The target is bacterial ribosome-binding factor A.

Target sequence: MDNKNRPFKRKDRVSELIWHELGTLILREVEFENAIVTITKVELSDKLDFVKIFVSILPESQEEEALRVLNTRRPYLQSMLLRKINIRPMPTLDFRIDRGTLNAAGVERALLEK

Starting binder sequence: EKYYIIFIFRSKKITVKDILELVQEKVEERGGDPELLKLIKEIKEKIEQAEKEGKGSPDRYPVYVDVPKEIMKKLLSFMEEVIKEAESQ

Nothing here comes from an experiment: all structures and effects on binding are computed.

The first step makes the replacements Y4T, R10E and M72A. The binder's Y4, on its first strand, packs against target W19, H20, G23 and I39 and hydrogen bonds to H20, while R10 and M72 only graze the target. Here the trio lowers predicted binding. No reliable pose emerges, perhaps because threonine cannot cover the ring's surface.

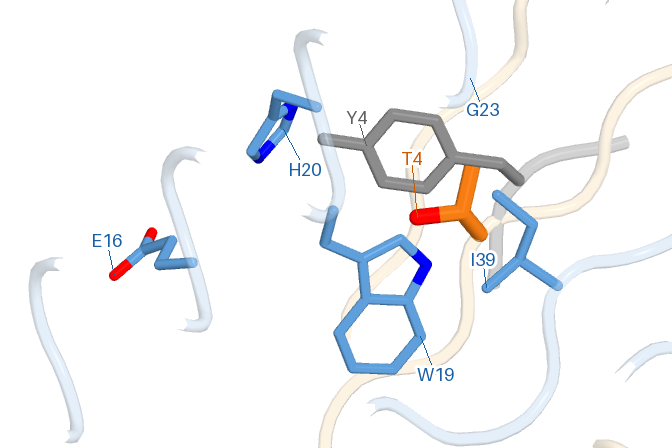
Y4T beside target W19, H20 and I39, with the old side chain gray, the new one orange and target residues blue. Each close-up shows one of several predicted models, with close polar atoms joined by dashes; only those that persist from model to model count as bonds in the text.

Next come I5E, I8L and L76I. I5 skims the target's strand at I36 to T38, I8 rests on target L27 and F32, and L76, on the binder's third helix, meets target L58 and L102. The way I see it, this is a large loss for predicted binding. The pose is uncertain, but a new charge beside the target's strand may be costly.

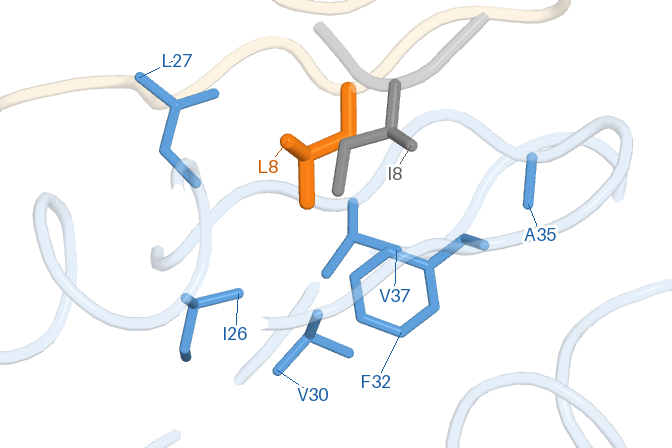
I8L with target L27, F32 and A35.

Step three combines K2E, D59E, E80Q and E87D. K2 forms a salt bridge with target E16, and E80 packs on target L58 and P59 and hydrogen bonds to the backbone of target E60. The other two are peripheral. Per the model, the set probably lowers affinity. No dependable pose is found, though K2E would plausibly turn attraction to E16 into repulsion.

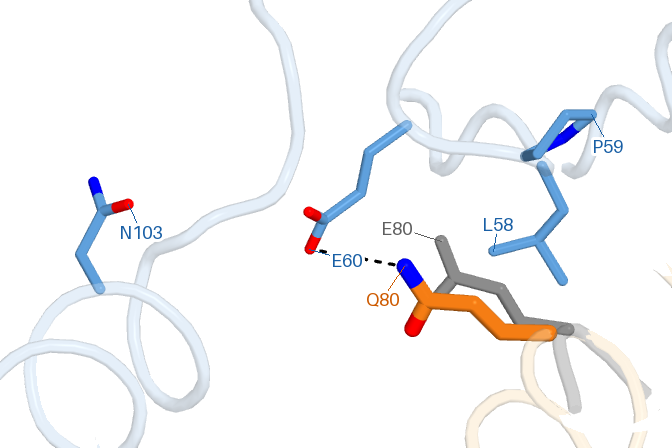
E80Q with target L58, P59 and E60.

Step four tries R10H, R60Y, P62A and L76F. Both arginines make only glancing contact, P62 sits on target T24 and L27, and L76 on target L58 and L102. Here predicted binding holds about steady, and the parent sequence stays. F76 adds target T38 and Y60 settles on target L27, but A62 leaves T24 and K2 loses its salt bridge. Gains and losses may cancel.

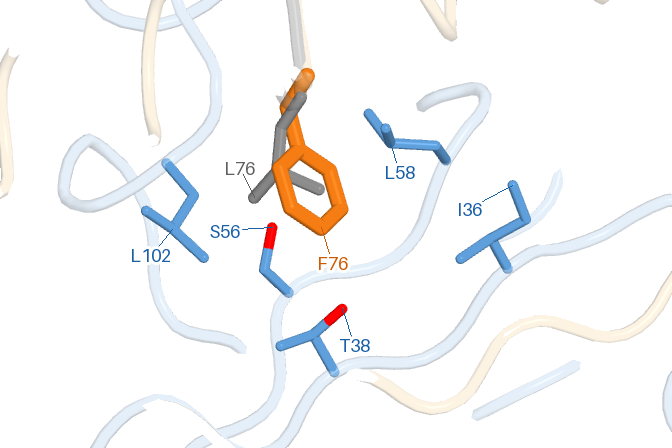
L76F with target T38, L58 and L102.

D59R, L76P and I83T follow. D59 brushes target L27, while L76 and I83 press on the target's L58, L102, I36 and P59. As I read the prediction, binding suffers badly. There is no trustworthy pose, but proline tends to break helices, and threonine offers less nonpolar surface than isoleucine.

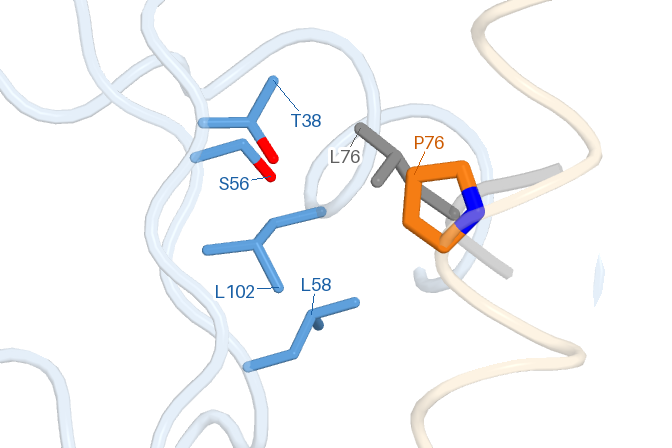
L76P with target L58 and L102.

Step six pairs Y4F with F7Y. Y4 hydrogen bonds to target H20, and F7 just reaches target L27. Per the model, the pair probably weakens affinity. The complex cannot be placed with confidence. Losing Y4's hydroxyl could matter, although F7Y may contribute too.

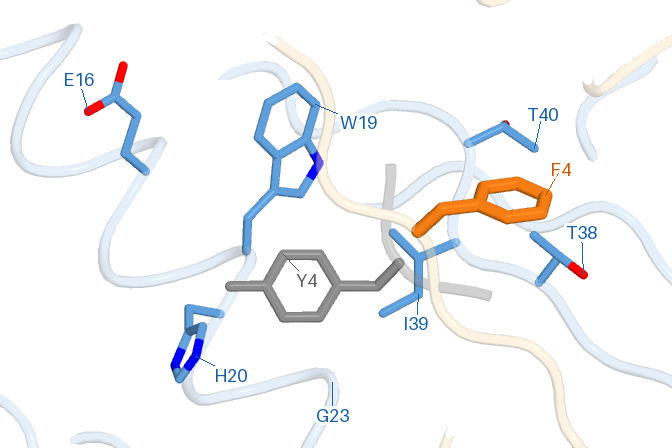
Y4F with target W19, H20 and I39.

Step seven makes I6D and D59P. I6 nestles among target G23, I26, L27, V37 and I39, whereas D59 is marginal. Here predicted binding drops sharply. No credible pose results, and the likeliest cause is the cost of burying aspartate in a hydrophobic patch.

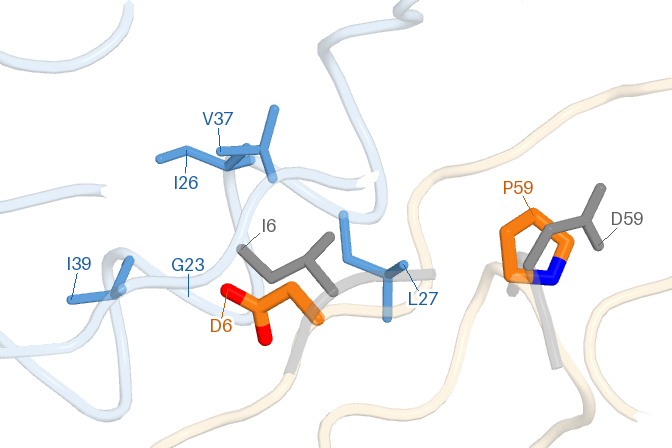
I6D and D59P with target I26, L27, V37 and I39.

Then come K2L and R60G. K2 pairs with target E16 and leans on target W19, and R60 grazes target L27. The way I see it, this is a loss for modelled binding. L2 finds no lasting contact, and Y4 lets go of target H20. The lysine may help hold this end of the strand down.

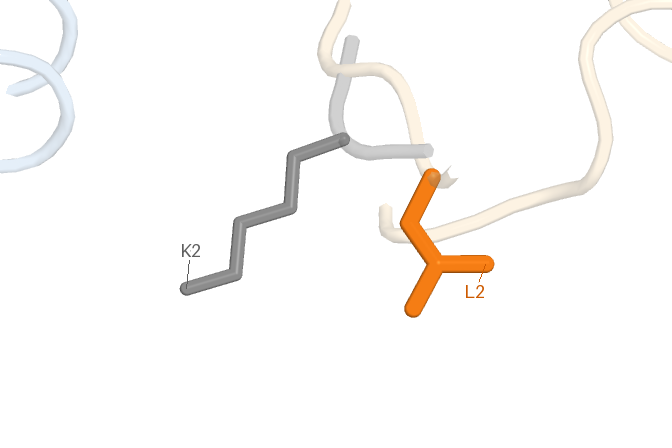
K2L, with the old binder laid onto the new pose and no target residue near enough to draw.

Step nine brings I5L, R60I, E80K and E87N. Only E80 is closely engaged, touching target L58 and P59 and lying near the like-charged target E60. Per the model, affinity probably falls a long way. Lysine looks like a natural partner for E60, but without a reliable pose I cannot tell which replacement does the damage.

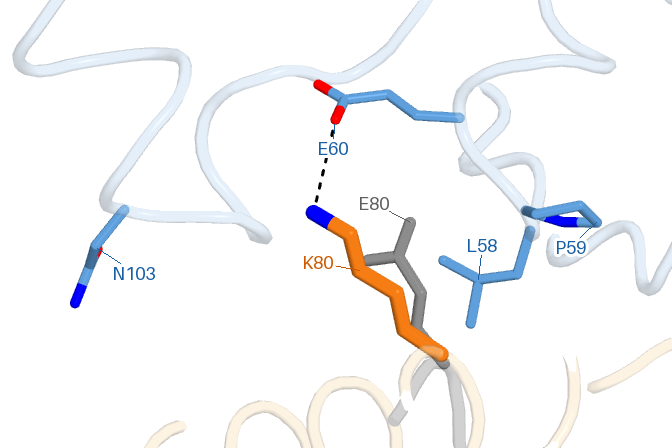
E80K with target L58, P59 and E60.

Step ten tests Y3F, D59A and E80H. Y3 lies across target T38 and T40, D59 skims target L27, and E80 hydrogen bonds to the target backbone at E60. Here expected binding goes down. The pose is again uncertain. Glutamate's backbone bond may outweigh the nearby repulsion, though position 80 never changes alone.

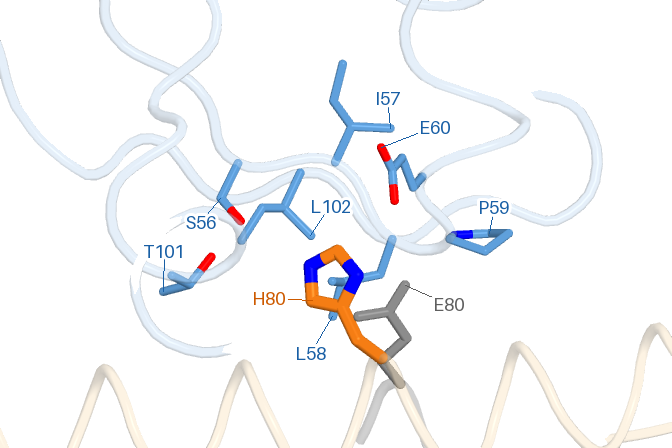
E80H with target L58, P59 and E60.

Step eleven makes K73A and F78Y, both on the third helix. K73 packs on target T101 and L102, and F78 has no stable contact. I read this as a gain for predicted binding, and it becomes the parent sequence. Y78 still touches nothing, but A73 meets target A104 and A105, K74 reaches target E108, and S77 hydrogen bonds to target R109. The smaller side chain may let the target's C-terminal region come closer.

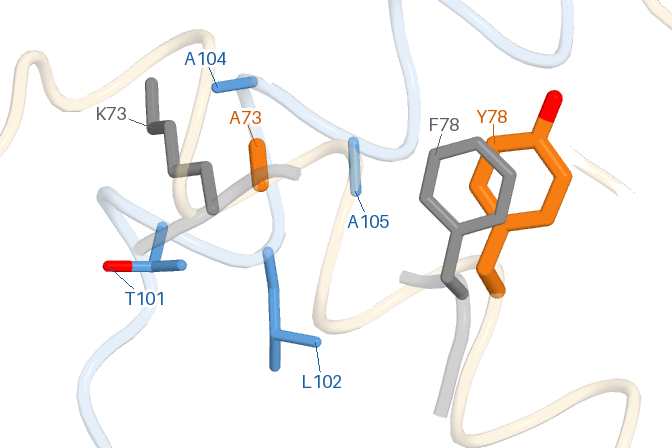
K73A and F78Y with target T101, L102, A104 and A105.

On that background come I8S, P62L, S77A and K84E. I8 packs on target L27 and F32, P62 on L27, and S77 bonds to target R109, while K84 is free. Per the model, the set probably boosts affinity, and all four are carried forward. S8 hydrogen bonds to the backbone of target F32, and L62 extends to target G23. A77 packs on target E108 and R109, and E84 forms a salt bridge with R109. Any of these could contribute.

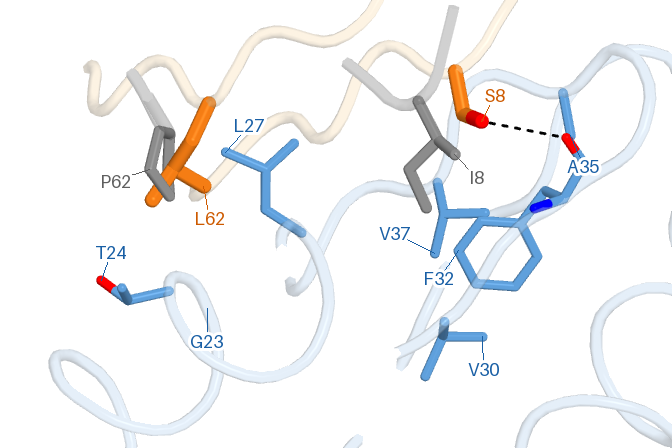
I8S and P62L with target G23, L27 and F32.

Step thirteen tries Y4H, I5H, R30K and L62N. Y4 holds target H20, I5 grazes target T38, R30 touches target L112, and L62 covers target G23 and L27. Here the combination lowers predicted binding. H5 and K30 gain hydrogen bonds, but H4 loses H20 and N62 loses G23. The weaker grip on the target's helix may outweigh the new bonds.

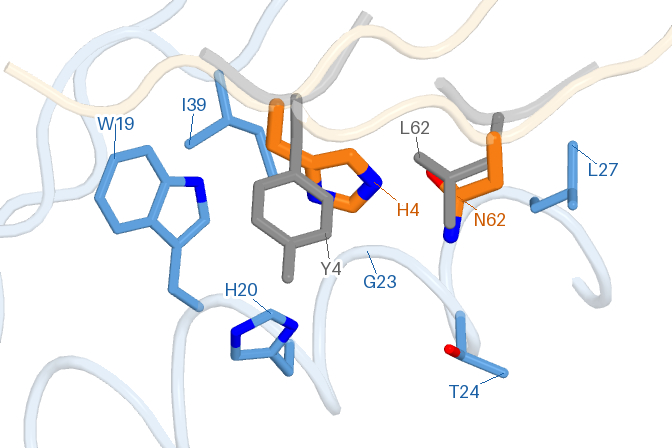
Y4H and L62N with target W19, H20, G23 and L27.

I5M, R30K and K74R are next. I5 lies lightly on the target's strand, R30 on target L112 and K74 on target E108. To my eye, this is a non-event for predicted binding, so the parent sequence stands. M5 packs on target T38, while the other two pull back and E84 loses its salt bridge, perhaps an even trade.

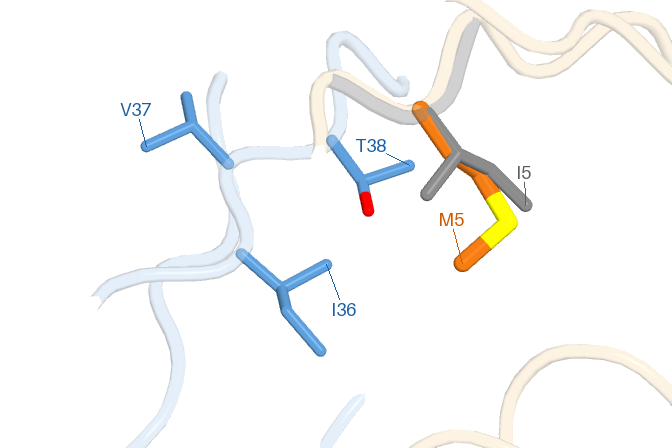
I5M with target I36, V37 and T38.

Step fifteen makes S8I, F9W and A77S. S8 bonds to the backbone of target F32, F9 rests on target N34 and A35, and A77 on target E108 and R109. Per the model, affinity probably stays about the same, and nothing is kept. W9 spreads to target I36 and P59, possibly offsetting the lost bond at position 8 and the lost contacts with R109.

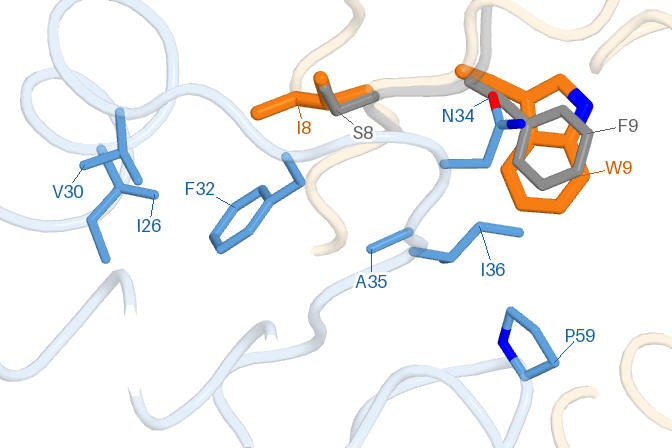
S8I and F9W with target F32, N34, I36 and P59.

Step sixteen combines Y4R, F9Y, M79I and I83K. Y4 packs on target W19, H20 and I39, F9 on target N34 and A35, M79 on target I36 and L58, and I83 on target P59. Here computed binding falls steeply. R4 keeps a hydrogen bond to H20 but stops packing on it, Y9 leaves A35, I79 leaves L58, K83 hardly reaches P59, and E80 loses its hold. The third helix seems to have lost much of its footing.

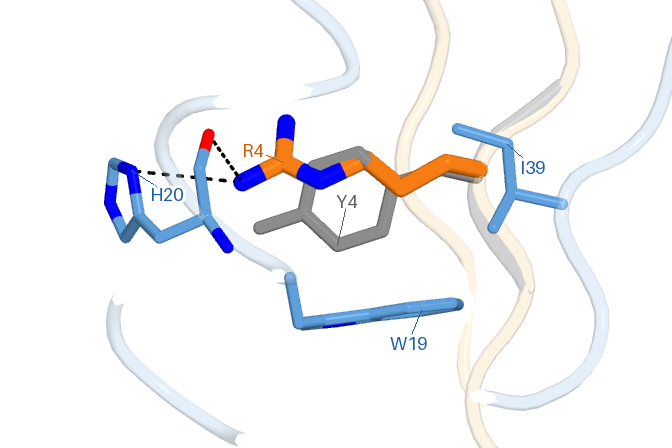
Y4R with target W19, H20 and I39.

Step seventeen tries F9L, K12S and K69E. F9 sits on target N34 and A35, K12 makes no lasting contact, and K69 brushes target G100 and T101. The way I see it, this is a gain for predicted binding, and it becomes the parent sequence. L9 keeps the same partners and S12 stays free, while E69 hydrogen bonds to T101 and I83 regains target I36. These additions may outweigh the contacts lost with target R109 and L112.

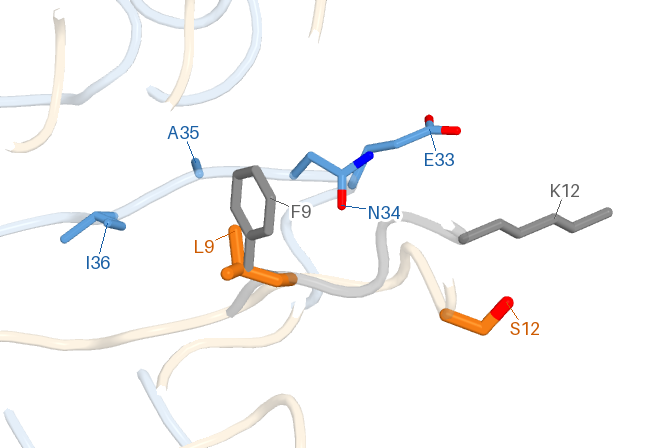
F9L and K12S with target N34, A35 and I36.

Step eighteen makes Y3L, L9H and R10H. Y3 packs on target T38, T40 and L102, L9 on target N34 and A35, and R10 pairs its backbone with target E33. Per the model, affinity probably drops a great deal. L3 moves to target W19, H9 to F32 and H10 to N34, while Y4 and I6 stop packing on target I39 and V37. The binder's strand appears to have shifted.

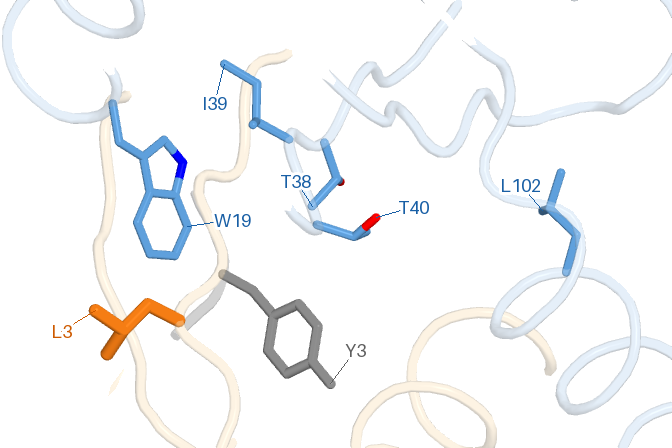
Y3L with target W19, T38, T40 and L102.

The best design comes from step seventeen and carries I8S, F9L, K12S, P62L, K69E, K73A, S77A, F78Y and K84E. Its modelled interface is confident, and it is predicted to bind far better than the start.

Final binder sequence: EKYYIIFSLRSSKITVKDILELVQEKVEERGGDPELLKLIKEIKEKIEQAEKEGKGSPDRYLVYVDVPEEIMAKLLAYMEEVIEEAESQ

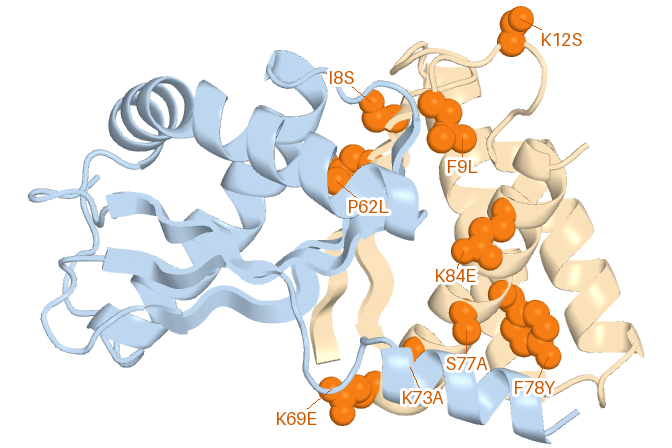
The final complex, with the target pale blue, the binder pale orange and side chains that differ from the start as orange spheres.

The predictions favor a binder strand paired with the target's, through backbone bonds from positions 4, 6, 8 and 10 to target I39, V37, A35 and E33. Along it, they favor lysine at 2 for target E16, an aromatic at 3 over target T38 and T40, tyrosine at 4 against target W19 and H20, and a hydrophobic residue at 6 for target I26, L27 and V37. Serine suits position 8, and leucine suits 9 and 62.

On the third helix, they favor nonpolar residues at 76, 79 and 83 against target I36, L58, P59 and L102, alanine at 73, and glutamates at 69 and 80 for hydrogen bonds. Contacts with target R109 and L112 look dispensable. Since replacements always came in groups, these preferences are inferences. The designs predicted to do worse suggest avoiding charge at 6 or 83, proline within the helix, and replacements of K2, Y3, Y4 or E80.